The target is a carrier domain-containing protein from Actinomycetes.

Target sequence: MTMNGSQQVGTDVTATMIAALAQLLNRDAATIDANSRLFEDLGIDSTGVLELLMQLEAELDVEFDAETLEPNDFETVGALAAYVAKEAAA

Starting antibody, heavy-chain and light-chain variable domains: VH: QVQLQESGPGLVKPSETLSLTCTVSGGSISRYENTWIRQPPGKGLEWIGYILLGGFTLYNPSLKSRVTISVDTSKSQFSLKLSSVTAADTAVYYCATVIHERGGSGHPKVVWGHGTTVTVSS VL: DIQMTQSPSSVSASVGDRVTITCRASQGNSNSSAWYQQKPGKAPKLLIYAADILQSGVPSRFSGSGSGTDFTLTISSLQPEDFATYYCQQKSSTGTTFGQGTKVEIK

Predicted complex (target, then binder):
Amino acid sequence: MTMNGSQQVGTDVTATMIAALAQLLNRDAATIDANSRLFEDLGIDSTGVLELLMQLEAELDVEFDAETLEPNDFETVGALAAYVAKEAAA
Amino acid sequence: QVQLQESGPGLVKPSETLSLTCTVSGGSISRYENTWIRQPPGKGLEWIGYILLGGFTLYNPSLKSRVTISVDTSKSQFSLKLSSVTAADTAVYYCATVIHERGGSGHPKVVWGHGTTVTVSS
Amino acid sequence: DIQMTQSPSSVSASVGDRVTITCRASQGNSNSSAWYQQKPGKAPKLLIYAADILQSGVPSRFSGSGSGTDFTLTISSLQPEDFATYYCQQKSSTGTTFGQGTKVEIK
């Protein structure tokens, strides 16, 4: 059974984000999940956030819209992945 | 090229709100780290806070209860409000922006305004 | 919350001297560290970012090093234009912190 492209986007985004975070933060991807808080748990800084977003734009071939992104989207890996998946599906 | 300029009143009375604006020209403010830093006379640099895309803000814990940073992308401006000021808030206030360009080599570019002096006095 | 201790607070030096300034963070990763130069009446200028990467246009006599919590700025041969105040900076998940500064003065 093969998944279609739109259902695959959400799953691919979370996995892509975890891999990107593991590289950016030099930590084991197994320590990162959707409930991980970007700042409090993973210790990302503003440079890391902006680099993460640029990397995701390049890997997913999308351009994030500053007008649709909201502060709560930065709370957890899952929240940001949900935003990114929504932008990638549009 | 990106340029920054601070504007706002140079004199503020104690207990009132200090309000400054940074105007950004030559770039796209919405994708930058837009930052306020201050320097009291004869003292070092103190970070106040920043605003990122999406309106995400982070503030110096010692100032957090009195600080609001906001952005107006249509005017290419970001602003600082610091409430309940005292003489200790007298300083040169700088805006600065950290630019991460898409397709660049990963080298950040940091641009500073010229600084504006704010004096808190009766 | 990161606290930064920068030393010395001032250096009296001559042209040609080697100057070393250190910065210690209470915690953090050195890859978020930077060094700034500030001359009187001017905004700070970025010299070094990511602990040891020289900003474009900065002379090679400036170098940075360090890891973990300890960072160093070195001026290998002080020039007349290098008399200024120097600040270390570190970023973290809780924000940005500057050291208190080191004034490099003519002897």

Structures and binding outcomes alike are inferred by computation here; none has been observed in an experiment. Residues are numbered sequentially along each chain.

### Round 1: CDR-H2

The parent is the starting design. The mutations are heavy-chain Tyr50Leu/Leu53Val/Gly54Asn. In the parent, Tyr50 packs against the target's Ser46, Leu53 covers the target's Ala66 and Leu69, and Gly54 only grazes the surface near Glu70 and Pro71.

The variant is predicted to rank far worse, so the parent stays. The model finds no trustworthy placement, leaving no new contacts to read. Two of the mutations shorten side chains that pack on the target, so lost packing is a plausible cause, but the three cannot be separated.

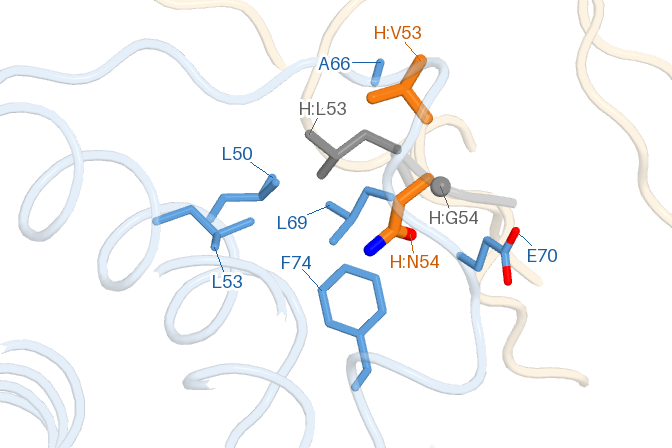
Heavy-chain Leu53Val/Gly54Asn laid onto the parent's pose, with old side chains gray, new ones orange, and the target's Leu53, Ala66, Leu69 and Glu70 among the residues in blue. In every panel, a dashed line is a polar contact in that particular model; the discussion ignores those that don't recur across predictions.

### Round 2: CDR-H1, H2 and H3

This round tries heavy-chain Glu33Gln/Phe56Leu/His100Lys. Glu33 hydrogen-bonds to the target's Ser46, Phe56 packs on Phe39 and Phe74, and His100 rests on Leu50 and Met54.

The prediction ranks it far worse, and the starting design remains the parent. Again the binder has no reliable position on the target. Lys100 would put a positive charge beside the greasy Leu50 and Met54, a likely handicap, though the other two mutations may share the blame.

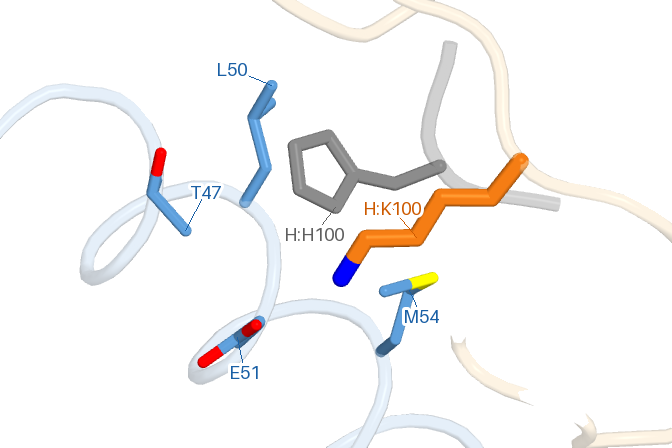
Heavy-chain His100Lys laid onto the parent's pose, near the target's Thr47, Leu50, Glu51 and Met54.

### Round 3: CDR-H1, H3 and L3

Heavy-chain Glu33Asp/Arg102Gln is combined with light-chain Ser92Gly. Glu33 has its hydrogen bond to the target's Ser46; Arg102 packs on Glu57 and forms a salt bridge with it; light-chain Ser92 makes only slight contact with Ile44 and Asp45.

Predicted binding ranks far worse, and the parent is unchanged. No dependable pose emerges. Gln102 is neutral and cannot keep the salt bridge with Glu57, which may contribute, but nothing here isolates it.

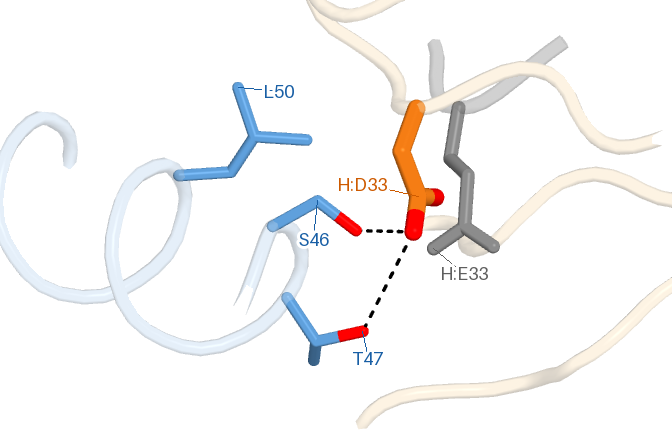
Heavy-chain Glu33Asp near the target's Ser46, Thr47 and Leu50.

### Round 4: CDR-H2

Heavy-chain Tyr50Phe/Leu52Tyr/Gly54Ile returns to the second loop. Tyr50 packs on the target's Ser46, Leu52 on Ser46 and Val49, and Gly54 skims the edge near Ala66 and Leu69.

This variant, too, is expected to rank far worse, and it is not carried forward. The modelled complex is not credible enough to show new contacts. Tyr52 and Ile54 are both bulkier than what they replace, so crowding is a reasonable guess.

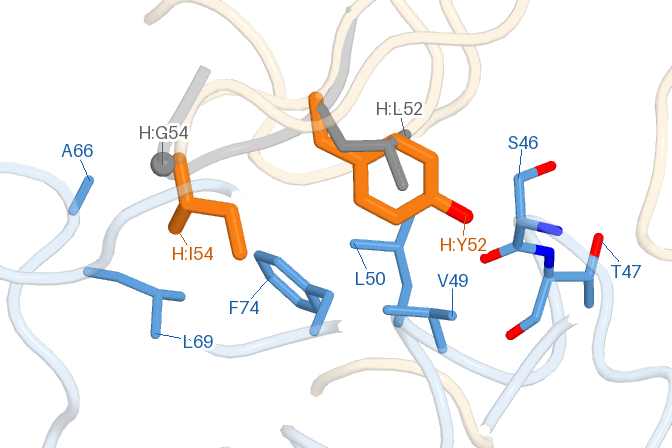
Heavy-chain Leu52Tyr/Gly54Ile laid onto the parent's pose, near the target's Ser46, Val49, Ala66 and Leu69.

### Round 5: CDR-H2 and H3

The mutations are heavy-chain Leu53Phe/Glu101Val/Arg102Tyr. Leu53 packs on the target's Ala66 and Leu69, Glu101 brushes Met54, and Arg102 holds its salt bridge with Glu57.

The computed result is a tie: the variant ranks about level with the parent, which is kept. Phe53 retains Ala66 and Leu69 and adds the target's Leu53 and Phe64. Tyr102 gives up Glu57 and packs on Met54, Gln55 and Ala58 instead, while Val101 still only brushes Met54. The new packing may offset the lost salt bridge.

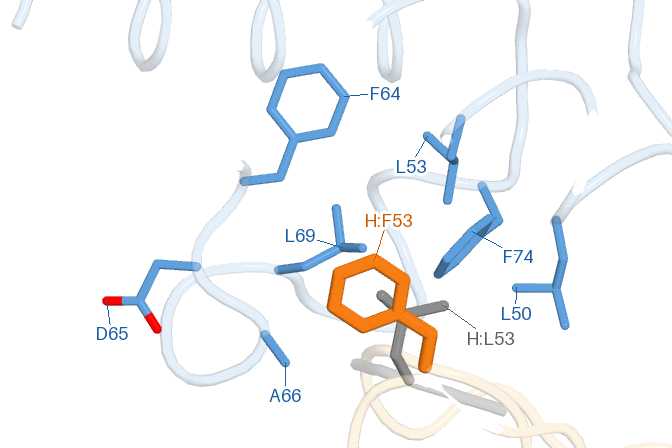
Heavy-chain Leu53Phe near the target's Leu53, Phe64, Ala66 and Leu69.

### Round 6: CDR-H2, H3 and L3

Still working from the starting design, this round joins heavy-chain Leu53Met/Glu101Tyr to light-chain Ser92Asp. Leu53 covers the target's Ala66 and Leu69, Glu101 lies lightly against Met54, and light-chain Ser92 lies near Ile44 and Asp45.

It is predicted to rank better and becomes the new parent. Met53 keeps both contacts and adds Phe64, while Tyr101 and light-chain Asp92 still touch only lightly. Met's long hydrophobic side chain may suit this patch, but Phe53 also reached Phe64 without a gain, so that contact is not a full explanation.

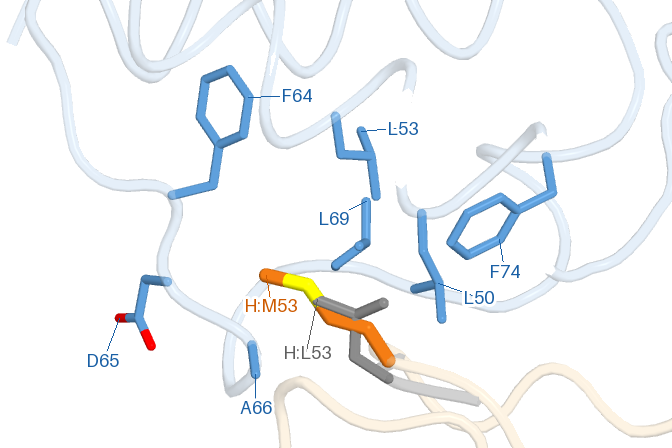
Heavy-chain Leu53Met near the target's Phe64, Ala66 and Leu69.

### Round 7: CDR-H1, H2 and L3

Heavy-chain Arg31Ile/Gly55Leu is paired with light-chain Asp92Val. Arg31 forms a salt bridge with the target's Glu57 and hydrogen-bonds to the backbone of Phe64. Gly55 grazes Pro71, and light-chain Asp92 sits by Asp45.

The variant ranks far worse by prediction, so the round 6 design stays as parent. Leu55 gains packing on Leu69, Glu70, Pro71 and Phe74, but the whole pose shifts and Met53 loses Phe64 and Ala66. Ile31 has no charge to pair with Glu57, a likely part of the cost.

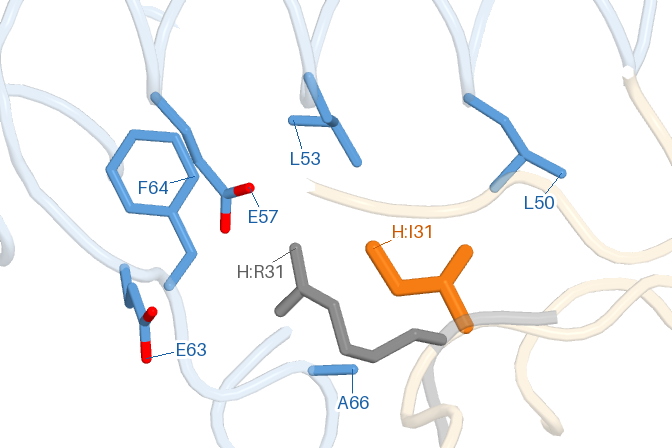
Heavy-chain Arg31Ile near the target's Glu57, Phe64 and Ala66.

### Round 8: CDR-H1 and H2

Next comes heavy-chain Glu33Asp/Met53Leu/Phe56Leu. Glu33 hydrogen-bonds to and packs on the target's Ser46, Met53 covers Phe64, Ala66 and Leu69, and Phe56 packs on Phe39 and Phe74.

The forecast is far worse, and the parent holds. The model cannot place this binder with confidence. Asp33 is one carbon shorter than Glu and may fall short of Ser46. Leu53 is unlikely to be the whole problem, since the starting design carried it.

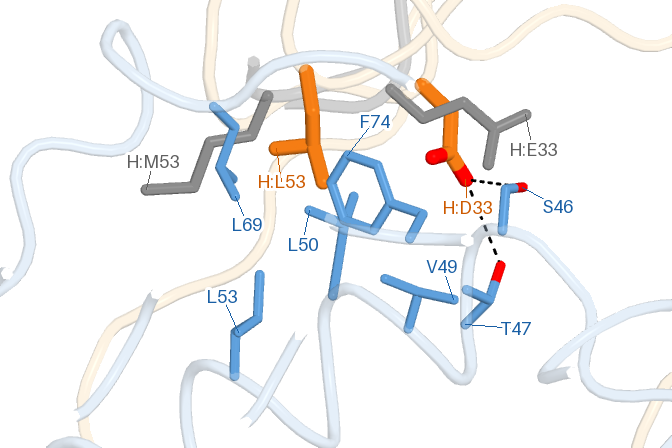
Heavy-chain Glu33Asp/Met53Leu near the target's Ser46, Leu50, Leu53 and Leu69.

### Round 9: CDR-H1 and H2

Heavy-chain Tyr32Trp/Leu52Arg/Gly55Ser is the next set. Tyr32 lightly touches the target's Leu50, Leu52 packs on Ser46, and Gly55 brushes Pro71.

Predicted rank drops to far worse, with no change of parent. There is no convincing docked structure to examine. Arg52 replaces a compact hydrophobic side chain with a long, charged one, which is the most obvious suspect, though still an inference.

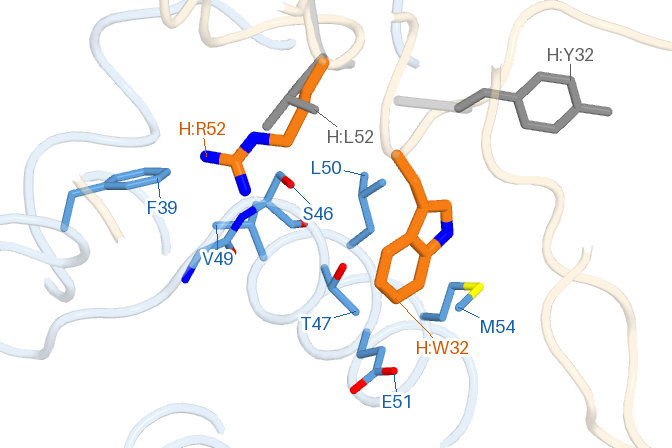
Heavy-chain Tyr32Trp/Leu52Arg laid onto the parent's pose, near the target's Ser46, Thr47, Val49 and Leu50.

### Round 10: CDR-H1 and H2

This round tests heavy-chain Arg31His/Met53Ile/Gly55Lys. Arg31 engages the target's Glu57 and the backbone of Phe64, Met53 packs on Phe64, Ala66 and Leu69, and Gly55 skims Pro71.

It is computed to rank far worse, so the parent carries on. His31 has no lasting contact with the target. Ile53 moves to Pro71 and Phe74, Lys55 packs on Pro71, and the shifted pose costs His100 its Met54 contact and light-chain Ser93 its contacts with Phe39. His is shorter than Arg and often neutral, which may explain the lost grip on Glu57.

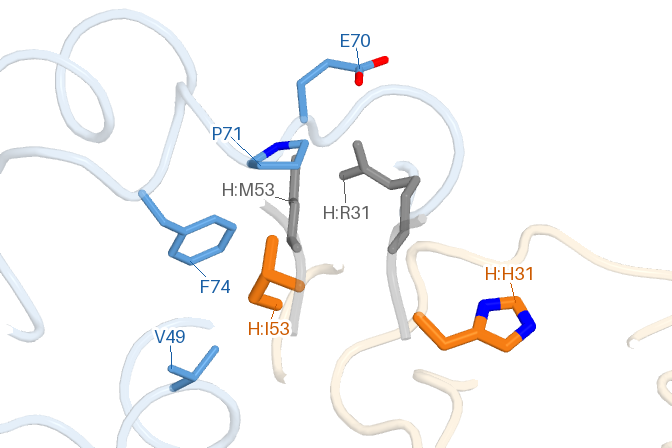
Heavy-chain Arg31His/Met53Ile in the new pose, with the old binder laid onto it, near the target's Val49, Glu70, Pro71 and Phe74.

### Round 11: CDR-H1, L1 and L3

Heavy-chain Arg31Tyr joins light-chain Ser32Ala/Asp92Lys. Arg31 makes the same Glu57 and Phe64 contacts, light-chain Ser32 hydrogen-bonds to the target's Asp45, and light-chain Asp92 touches Asp45 lightly.

The modelled ranking is far worse, and the parent survives. No firm pose is available. Tyr31 lacks Arg's positive charge and Ala32 cannot make the side-chain hydrogen bond, so two polar links are at risk. Lys92 might have been expected to suit Asp45, but its own effect is hidden.

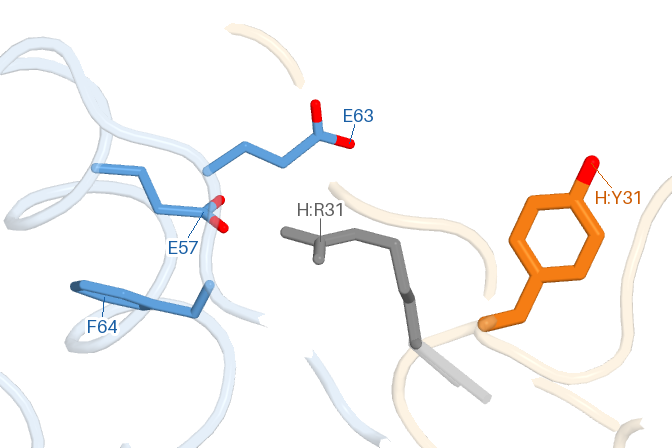
Heavy-chain Arg31Tyr laid onto the parent's pose, near the target's Glu57, Glu63 and Phe64.

### Round 12: CDR-H1 and H2

The set is heavy-chain Ser30Gly/Arg31Leu/Leu52Trp. Ser30 just reaches the target's Ala66, Arg31 pairs with Glu57, and Leu52 packs on Ser46.

Far worse is the predicted verdict, and the parent is retained. The binder's placement is too uncertain to interpret. Leu31 removes the charge facing Glu57, and Trp52 is much larger than Leu; either could be damaging.

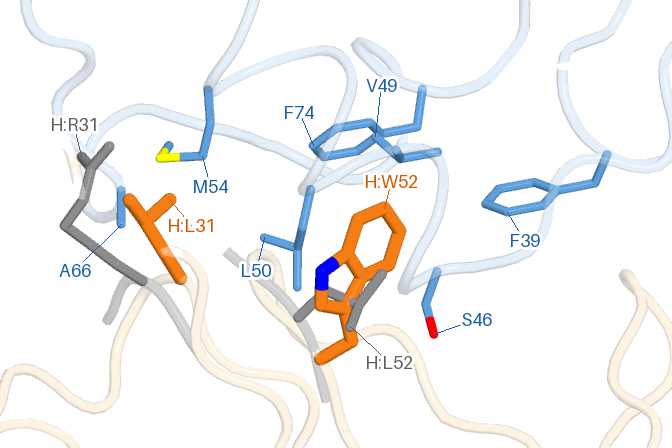
Heavy-chain Arg31Leu/Leu52Trp near the target's Ser46, Val49, Leu50 and Ala66.

### Round 13: CDR-H2 and L3

Heavy-chain Met53Phe/Phe56Lys is combined with light-chain Asp92Tyr. Met53 covers the target's Phe64, Ala66 and Leu69, Phe56 packs on Phe39 and Phe74, and light-chain Asp92 lies near Asp45.

The variant is predicted to rank far worse; the parent does not change. No usable pose results. Lys56 sets a charge against two aromatic residues where a hydrophobic side chain had been, a probable weakness. Phe53 was tolerated in round 5, so it is a less likely culprit.

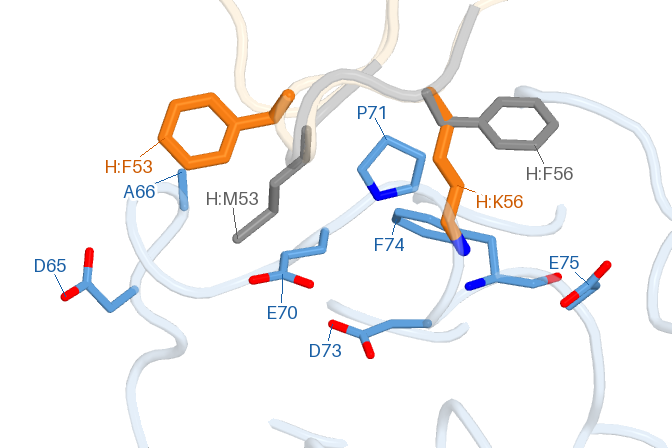
Heavy-chain Met53Phe/Phe56Lys laid onto the parent's pose, near the target's Ala66, Glu70, Pro71 and Phe74.

### Round 14: CDR-H2 and H3

Here the mutations are heavy-chain Met53Leu/His100Phe/Arg102Ser. Met53 has its usual hydrophobic contacts, His100 packs on the target's Thr47, Leu50 and Met54, and Arg102 packs on Glu57 and hydrogen-bonds to the backbone of Glu57 and Val62.

The expected ranking is far worse, and the parent remains. The model offers no pose worth trusting. Ser102 is too short to replace Arg's reach, which may matter, but the contributions stay tangled.

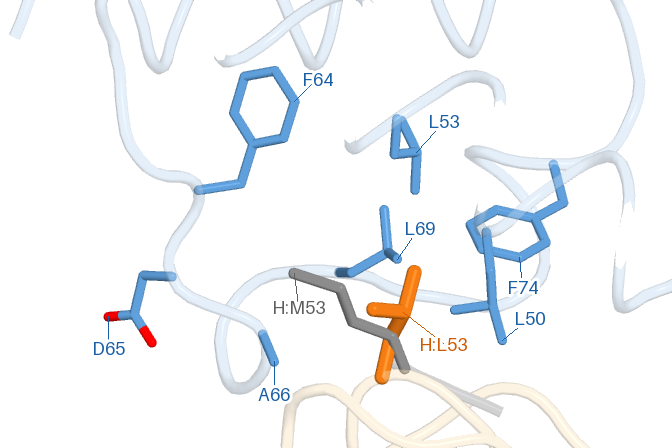
Heavy-chain Met53Leu near the target's Phe64, Asp65, Ala66 and Leu69.

### Round 15: CDR-H2, H3 and L3

Heavy-chain Met53Leu/Arg102Asp accompanies light-chain Ser93Pro. Met53 and Arg102 start from the contacts just described; light-chain Ser93 packs on the target's Phe39 and Gly43 and hydrogen-bonds to the backbone of Phe39.

Its predicted rank is far worse, leaving the parent in place. The binding position is unresolved. Asp102 would bring a negative charge towards the negative Glu57, and Pro93 has no side-chain hydroxyl for the Phe39 hydrogen bond; both are plausible losses.

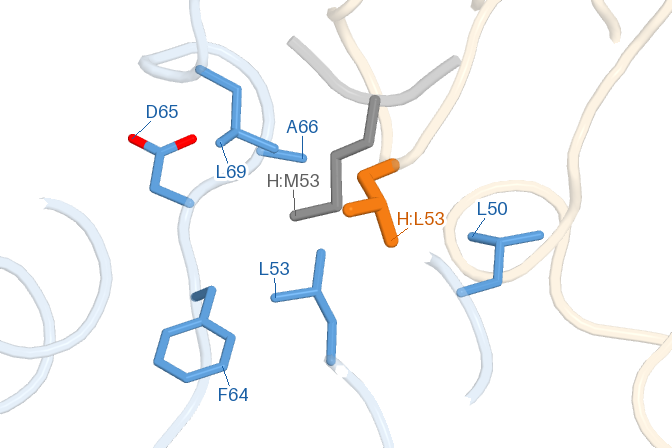
Heavy-chain Met53Leu near the target's Leu53, Phe64, Ala66 and Leu69.

### Round 16: CDR-H2 and L3

Heavy-chain Tyr50Asp/Phe56Leu is tried with light-chain Lys91Tyr. Tyr50 packs on the target's Ser46, Phe56 on Phe39 and Phe74, and light-chain Lys91 hydrogen-bonds to Ser46 and Thr47.

The computation ranks it far worse, and the parent stands. Asp50 barely meets Ser46, and light-chain Tyr91 packs on Asp45 instead of keeping its hydrogen bonds. Leu56 still packs on both Phe39 and Phe74, so the small, charged Asp50 and the loss of Lys91 look like stronger suspects.

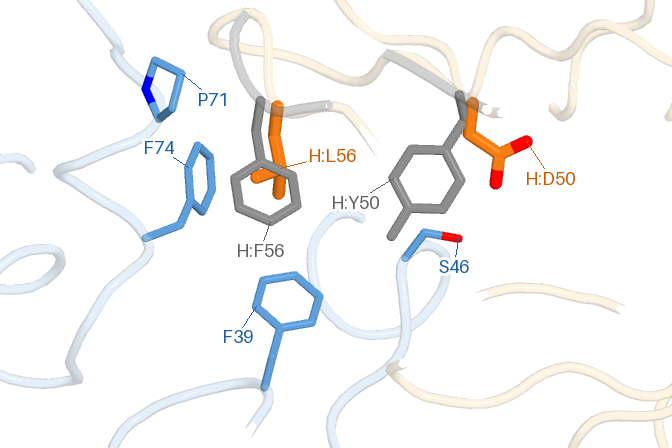
Heavy-chain Tyr50Asp/Phe56Leu near the target's Phe39, Ser46, Pro71 and Phe74.

### Round 17: CDR-H2 and H3

Heavy-chain Tyr50Trp/Phe56Leu/Gly104Glu is built on the round 6 design. Tyr50 packs on the target's Ser46, Phe56 on Phe39 and Phe74, and Gly104 has no steady contact.

This one is predicted to rank better and becomes the parent. Trp50 keeps Ser46 and adds Phe39, Leu56 adds Pro71, and Met53 gains Asp65. Two hydrogen bonds disappear, from Arg102 to Val62 and from light-chain Ser93 to Phe39. Trp's larger aromatic surface may help against Phe39; Glu104 touches nothing steadily, so contacts cannot show its role.

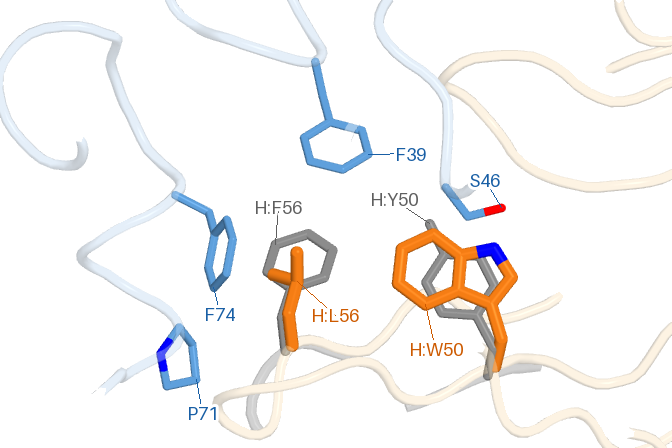
Heavy-chain Tyr50Trp/Phe56Leu near the target's Phe39, Ser46, Pro71 and Phe74.

### Round 18: CDR-H2, H3 and L3

Heavy-chain Leu56Ile/Gly106Ser is joined by light-chain Ser93Val. Leu56 packs on the target's Phe39, Pro71 and Phe74, Gly106 has no steady contact, and light-chain Ser93 packs on Phe39 and Gly43.

The prediction is far worse, so the round 17 design is kept. Ile56 loses Pro71, Trp50 loses Phe39, and Met53 loses Phe64 and Asp65, while Val93 keeps both of its contacts. Ile's branched shape may fit less well than Leu's, but these modest changes do not fully explain so large a drop.

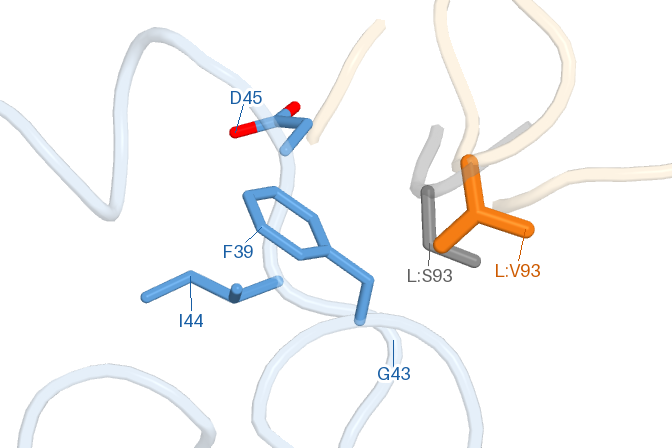
Light-chain Ser93Val near the target's Phe39, Gly43, Ile44 and Asp45.

### The best design

The round 17 design is the overall best, and is predicted to rank far better than the start. It carries heavy-chain Tyr50Trp/Leu53Met/Phe56Leu/Glu101Tyr/Gly104Glu and light-chain Ser92Asp.

Final sequences: VH: QVQLQESGPGLVKPSETLSLTCTVSGGSISRYENTWIRQPPGKGLEWIGWILMGGLTLYNPSLKSRVTISVDTSKSQFSLKLSSVTAADTAVYYCATVIHYRGESGHPKVVWGHGTTVTVSS VL: DIQMTQSPSSVSASVGDRVTITCRASQGNSNSSAWYQQKPGKAPKLLIYAADILQSGVPSRFSGSGSGTDFTLTISSLQPEDFATYYCQQKDSTGTTFGQGTKVEIK

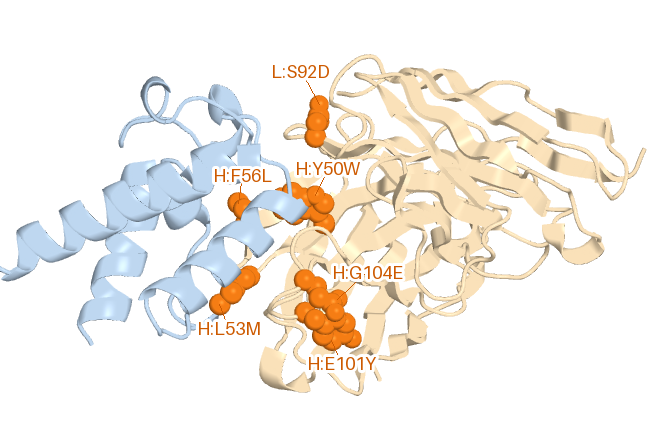
The whole final complex, with the target pale blue, the binder pale orange, and the side chains that differ from the start shown as orange spheres.

### What this target wants from a binder

The predictions favor a hydrophobic CDR-H2 flanked by well-placed polar residues. At heavy-chain 50, a large aromatic Trp facing the target's Phe39 and Ser46 belongs to the best design; Leu, Phe and Asp appear only in failed combinations. Leu52 is best left alone, since Tyr, Trp and Arg all came with large losses. Position 53 favors Met over the target's Phe64, Ala66 and Leu69, with Leu and Phe workable in some settings. Position 56 needs a hydrophobic side chain against Phe39 and Phe74. Leu56 failed in three combinations before succeeding beside Trp50, a reminder that a failed set does not condemn each member.

Around this core, keep heavy-chain Arg31 for the target's Glu57: Ile, His, Tyr and Leu all accompany large losses. Keep Glu33 near Ser46 and His100 over Leu50 and Met54. Arg102 is a sensible default, although Tyr102 held level in one set. On the light chain, Ser32, Lys91 and Ser93 merit keeping for Asp45, the Ser46–Thr47 pair, and Phe39 with Gly43. Asp92 is favored only as part of a successful set, and its slight contact does not explain why.

Avoid charge at heavy-chain 52 or 56, and be wary of filling Gly54 or Gly55. Most of these cautions come from mutations made together, so they are leads to test singly, not settled rules.